Fitting a minibinder to a Lactococcus integrase

A surface rich in arginine, lysine and histidine sets a binder a chemical problem: its polar groups are well served by water, and anything that covers them must replace that interaction. This site on a Lactococcus site-specific integrase mixes such groups with nonpolar patches, spread over helices and loops.

The target sequence is: MWVANLDLQFALNKVMNYLETHNTRYWLFCEWLYLNGLRYSEAAGMLKKDVIISEDRNFCKVTGALDYAGKKADEIKKINQTKTIASLREVDLNSKAVEIYTKACDLSLNSEYIFSTSTGTPIHISAIDTFLREHKERMGIDKNKKLSSHIFRHTHISKLAELEVPLHIIQRRVGHQNESVTRDIYLHITSRAKDKTKKLLEMI

The starting minibinder has 71 residues: ELDEEFKEFLKKLNIEDNKEALKALEDNFKKYVSGELSFEELFKNMEDFWFKHEDVFEDFMMFLEFKGPDQ

Co-folded model of the target and the binder:
């Protein structure tokens, strides 16, 4: 199951622990996806100027996405037209996300992108997904489990649902274009909370 | 049924003008369900489609998690 529960969090921890020790650039990128609930193309296309760190508020602006389908790494560039790919939005950053941003910027000094290869180009999703699939067993993940870069955003949604963040708040944060996916995760997670609600009702 | 649920999934997709891609997805999904393709092979076969239609890939992964072959 991909939805947020103890088994899903355990699998995510195994993936992150492996990445941290075996590929720092991919680790930082996957942490960014997980902490912020971003689509891959949104995170890969995020520029340093899109992140605002200030005394009052830390956030990133989702202004566009990479267009990488059918393209080599040196052909990829950001598209600032987001109406069909991603919703324009601001995403608040917690303290760990700010740490990830800082570390990623230290590795991308020769690029306008927050997350880059060693040569300054954006990180292609095929490279990360191939890495995840080829290293799945070394990560301690059952070879029959479906592992892809989408687990990070899905786990983000699931954890917010477990924390009882209202669905519409989650939907705005993750910039959904297809409401059914976010709603299905939310309904699944919150259906397991019915027993708690029932007990609380007896107190009134 | 899985075949009916997948057809309903396909109807929800907002890529009406790409019949070749939809047929390729349906063919690869049938091979995956039959055991002819692993998930990794299905993913690789459709890789450019997934990259172009990231929201579709998201929906497909959720479909597999809740409605697809278990395990």

All structures and binding effects here, however plausible, are predictions rather than measurements. The binder begins by meeting the target through its third and fourth helices. Each mutant is made from, and compared with, the parent, meaning the best design so far.

E54I, in helix 4, is expected to reduce affinity. The binder's Glu54 lies against target Arg39 and Tyr40, hydrogen bonding to the backbone of Tyr40 and Ser41 and to the Ser41 side chain. Isoleucine's side chain cannot make these bonds, which may be why the mutant has no reliable placement on the target. Glu54 stays.

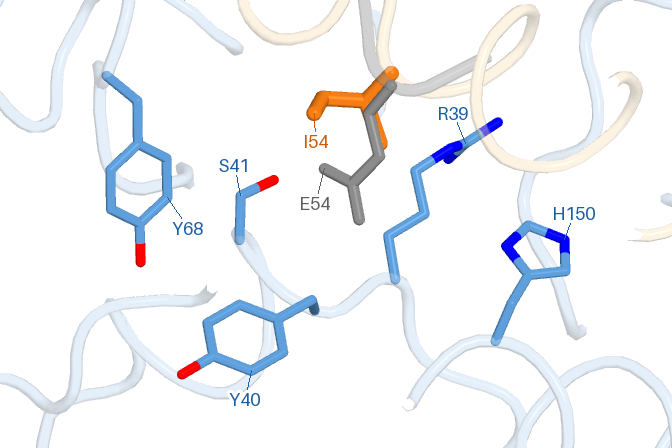
E54I, with the old side chain gray, the new one orange, and target residues including Arg39, Tyr40 and Ser41 blue. In every panel, a dashed line is a polar contact in that particular model; a bond that most other predictions lack is treated as absent in the text.

E47D and F51L in helix 3, together with E65R in helix 4, are expected to hurt. In the parent, Phe51 rests on target Tyr68, Ala69, His124, Ile125 and Ser126, while Glu47 grazes target Ser126, Thr130 and Arg133, and Glu65 just reaches target Trp2. The mutant's binding mode is uncertain, so the blame cannot be divided. None of the three is kept.

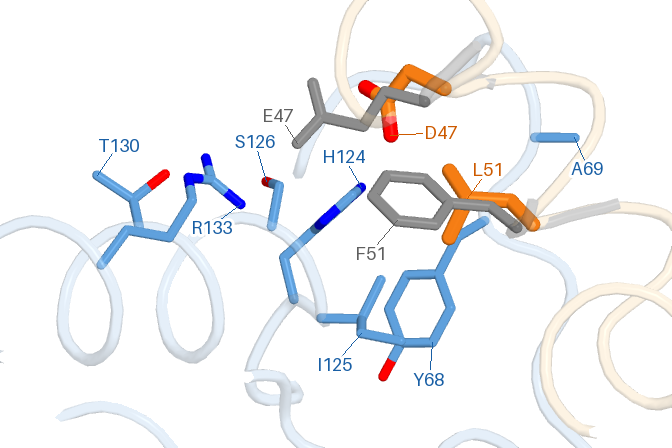
F51L and E47D near target Tyr68, Ile125, Ser126 and Arg133.

E40D, in helix 3, is expected to enhance affinity. The binder's Glu40 forms a salt bridge with target Arg133. Aspartate, one methylene shorter, still touches Arg133 but pairs with target Lys136. Elsewhere, binder Phe43 gains contact with target Ser148, and binder Glu65 hydrogen bonds to target His154, suggesting that the shorter acid lets the helices settle more favorably. Asp40 is carried forward.

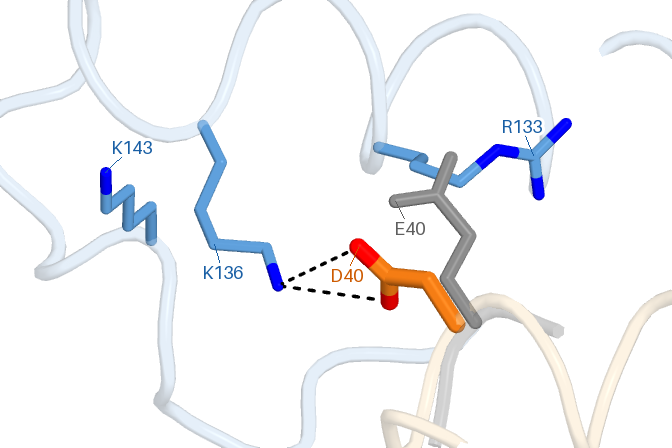
E40D beside target Arg133, Lys136 and Lys143.

Combining K44E in helix 3 with E54L and D59M in helix 4 is expected to hurt badly. The parent's Lys44 sits near the like charge of target Arg133, so reversing it looks reasonable. However, leucine removes the hydrogen bonds of Glu54, and methionine replaces an acid lying against target Val181. No convincing complex emerges, and the parent stands. Given E54I, position 54 is a likely contributor.

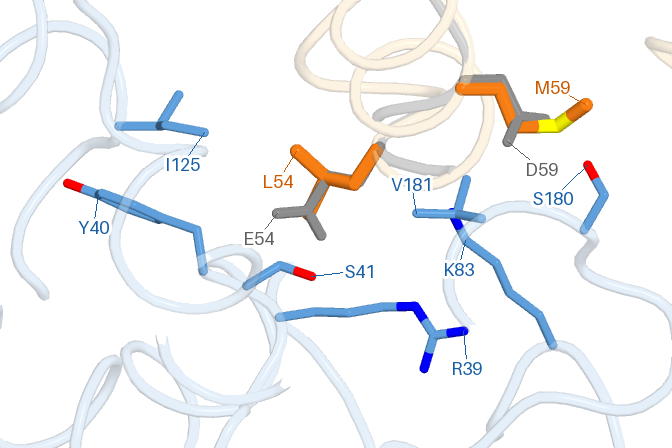
E54L and D59M laid onto the parent's pose, near target Tyr40, Ser41 and Val181.

W50L, in helix 3, is expected to make little difference. The binder's Trp50 has no lasting contact with the target, and leucine only brushes target Tyr40. A salt bridge appears between binder Glu47 and target Arg133 while binder Glu65 loses its hydrogen bond, perhaps an even exchange. The parent is retained.

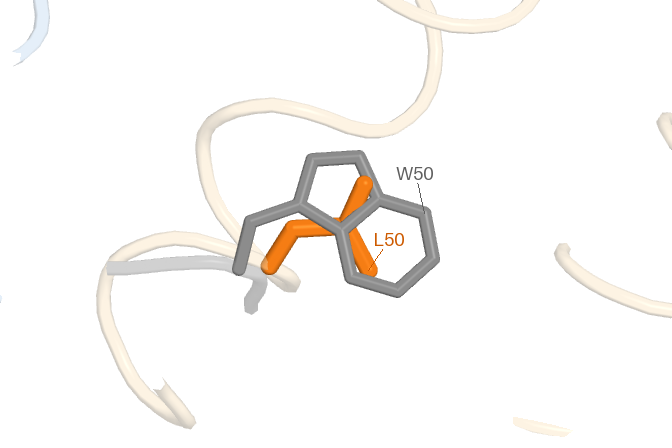
W50L, with no target residue close enough to draw.

With D55P, in helix 4, predicted affinity is about unchanged. The binder's Asp55 pairs with target Arg39 but also lies near the negative target Glu179. Proline gives up attraction and repulsion alike, and the binder shifts, bringing its Phe9 and Lys12 against target Val181 and Ser180. These effects may cancel. Asp55 remains.

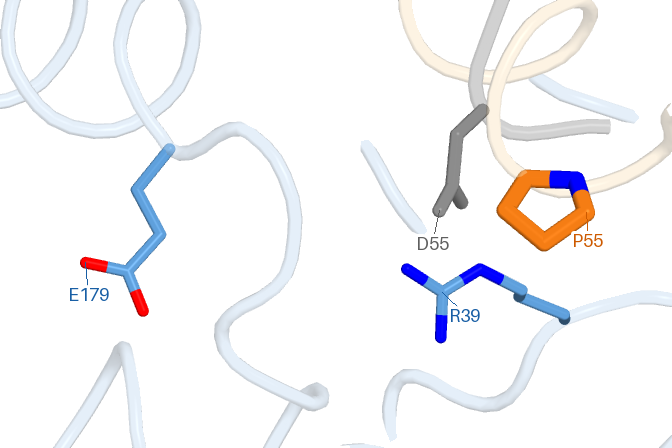
D55P with target Arg39 and Glu179.

E58W, also in helix 4, is expected neither to help nor to hurt. The binder's Glu58 forms a salt bridge with target Arg153. Tryptophan loses the charge but spreads across target His150, Arg153, His154, Ile157, Val181 and Ile185. The broader packing plausibly pays for the lost ion pair, with nothing left over, and the mutation is set aside.

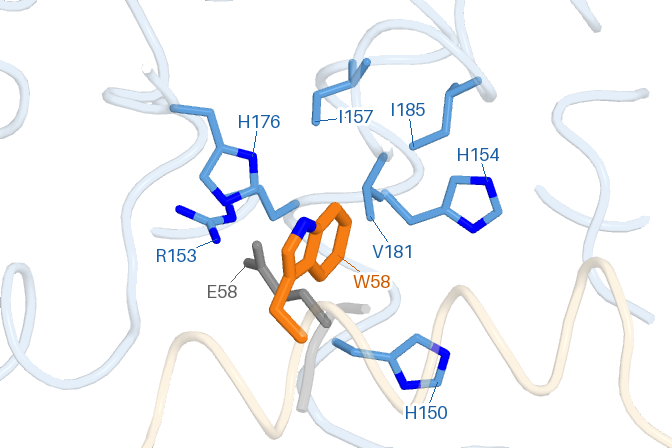
E58W among target His150, Arg153, His154, Ile157 and Ile185.

N14L, in a binder loop, is expected to be neutral. Neither asparagine nor leucine holds a contact with the target, so the added hydrophobic surface apparently has nothing to work on. Asn14 stays.

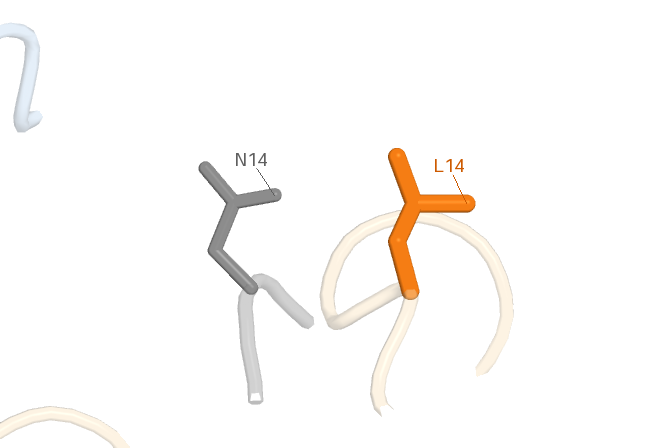
N14L, with the parent laid onto the mutant's pose and no target residue near enough to draw.

G68I, in the loop after helix 4, is expected to help. The binder's Gly68 makes no stable contact, whereas Ile68 hydrogen bonds through its backbone to target Lys146. Nearby, binder Asp70 gains a salt bridge with target Lys145. Since isoleucine allows far fewer backbone conformations than glycine, it may work by steadying the tail beside these lysines. This mutant becomes the parent.

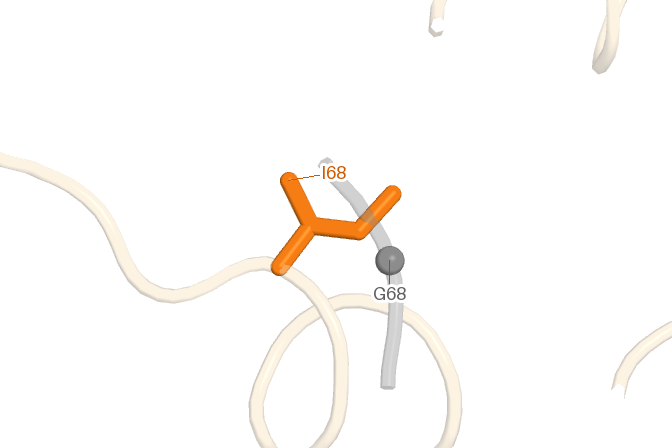
G68I, with no target residue within drawing range.

E47D, now alone, is expected to reduce affinity. The binder's Glu47 lightly touches target Ser126, Thr130 and Arg133, and aspartate reaches only Arg133. Farther off, binder Phe39 leaves target Ser148, and binder Glu58 loses a hydrogen bond to target His176. The faint local contacts hardly explain the result, so the effect may be indirect. Glu47 is kept.

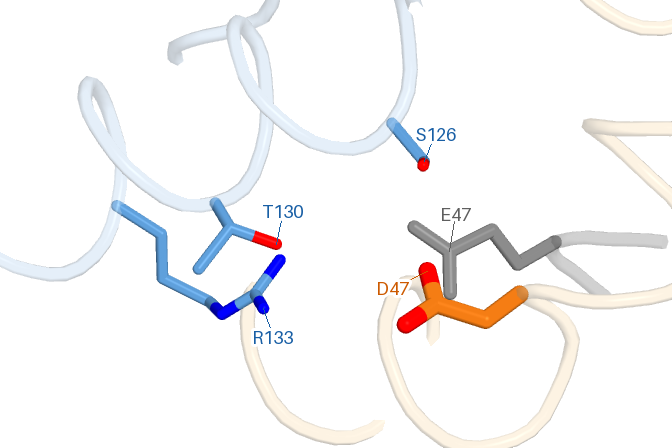
E47D facing target Ser126, Thr130 and Arg133.

F51V, joined by M61S and L64D in helix 4, is expected to reduce affinity sharply. In the parent, Phe51 covers target Ile125 and Ser126, Met61 meets target His150, and Leu64 lies along target Lys146. All three mutations remove nonpolar surface, a likely reason the mutant cannot be placed reliably, although their separate costs are unknown. The parent stands.

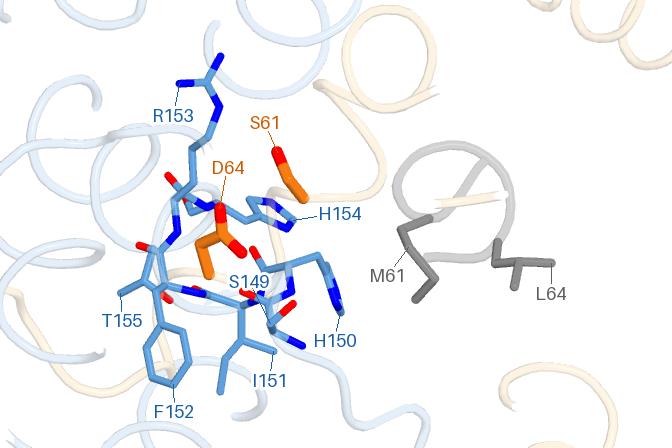
M61S and L64D laid onto the parent's pose, near target His150, Ile151 and His154.

The mutant carrying F51A, E58P and F66I is expected to hurt binding severely. Alanine removes the ring that meets target Ile125, and isoleucine replaces another, in helix 4, that meets target Asp184 and His188. Proline cannot pair with target Arg153 and may distort helix 4. With no dependable model of the complex the cause stays open, though E58W suggests that lost charge is not the whole story. All three are dropped.

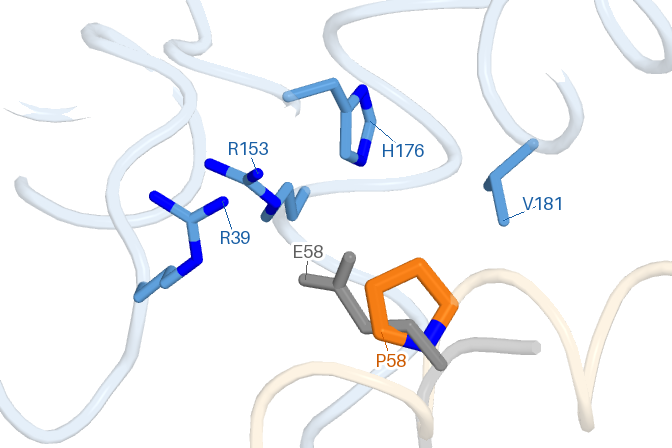
E58P laid onto the parent's pose, with target Arg39, Arg153, His176 and Val181.

F57T and D59S in helix 4, with D70E in the tail, are expected to leave affinity much as it is. Threonine retains phenylalanine's contact with target His150, serine loosens the contact with target Val181, and glutamate preserves the salt bridges to target Lys145 and Lys146. Keeping the same partners probably explains the tolerance. The parent is unchanged.

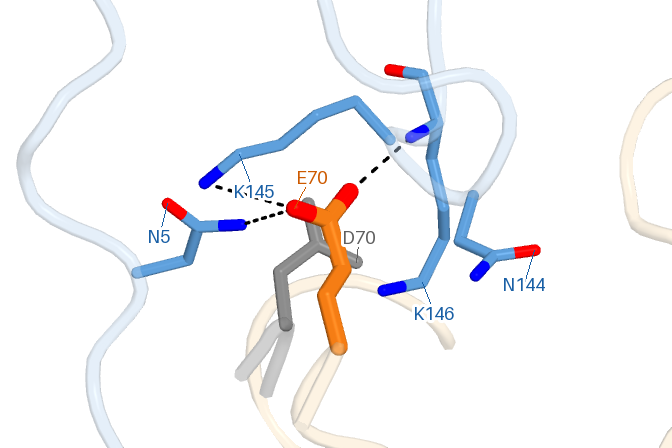
D70E beside target Asn144, Lys145 and Lys146.

Together, W50L, F51I and E58D are expected to enhance affinity greatly. The binder shifts, and its Leu50 now sits against target Ile125 and His150, where Trp50 had no steady partner. Position 51 moves from target Ile125 and Ser126 to Tyr68 and Ala69. The binder's Asp58 keeps the salt bridge to target Arg153 and trades a hydrogen bond with target His176 for side-chain and backbone bonds to His154. W50L alone was neutral in an earlier parent, so the mutations may cooperate, but none can be credited separately. All three are carried forward.

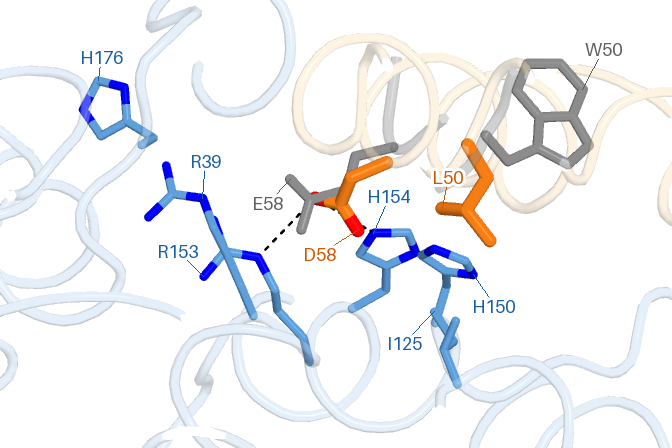
E58D and W50L with target Ile125, His150, Arg153 and His154.

D58N is expected to hurt. Asparagine is nearly the size of aspartate but uncharged. The salt bridge to target Arg153 and the hydrogen bonds to target His154 disappear, leaving a glancing contact with target His150. A side chain this small seems to need its charge, lacking the broad surface that tryptophan offers instead. Asp58 stays.

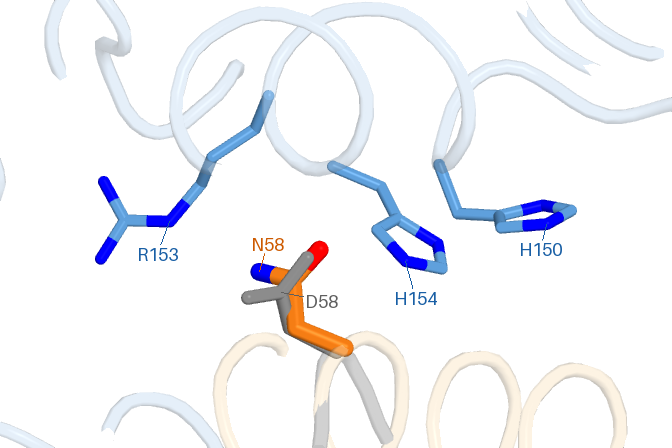
D58N near target His150, Arg153 and His154.

The best design carries E40D, W50L, F51I, E58D and G68I, and is expected to bind far better than the start: ELDEEFKEFLKKLNIEDNKEALKALEDNFKKYVSGELSFDELFKNMEDFLIKHEDVFDDFMMFLEFKIPDQ

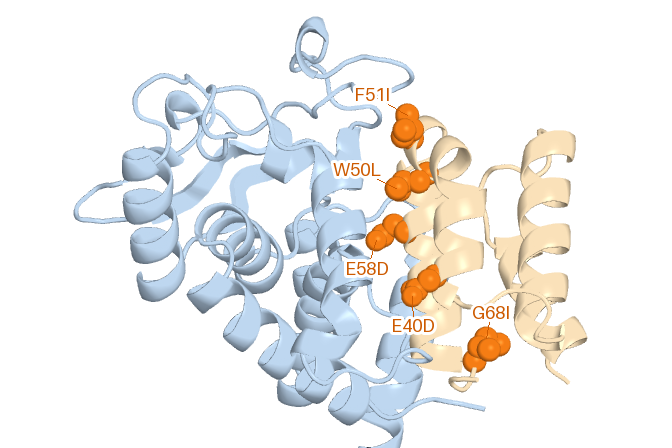
The final complex, with the target pale blue, the binder pale orange, and side chains that differ from the start as orange spheres.

For this target, the predictions favor acids with the right reach: binder Asp40 for target Lys136, Asp58 for target Arg153 and His154, and Glu54 for hydrogen bonds at target Ser41. Shorter is not always better, since binder position 47 prefers glutamate, while either acid at 70 reaches target Lys145 and Lys146.

Among these charges, the models favor nonpolar packing. Binder Leu50 and Ile51 cover target Ile125, Tyr68 and Ala69, binder Phe43 and Met61 meet target His150, and binder Met62 and Phe66 share target Ile185. Binder Phe39 and Leu64 lie against target Lys146, beside a tail that does better with isoleucine than glycine at 68. The predictions argue against an aliphatic residue at 54, a neutral amide at 58, and combinations that strip several nonpolar contacts at once or include proline at 58.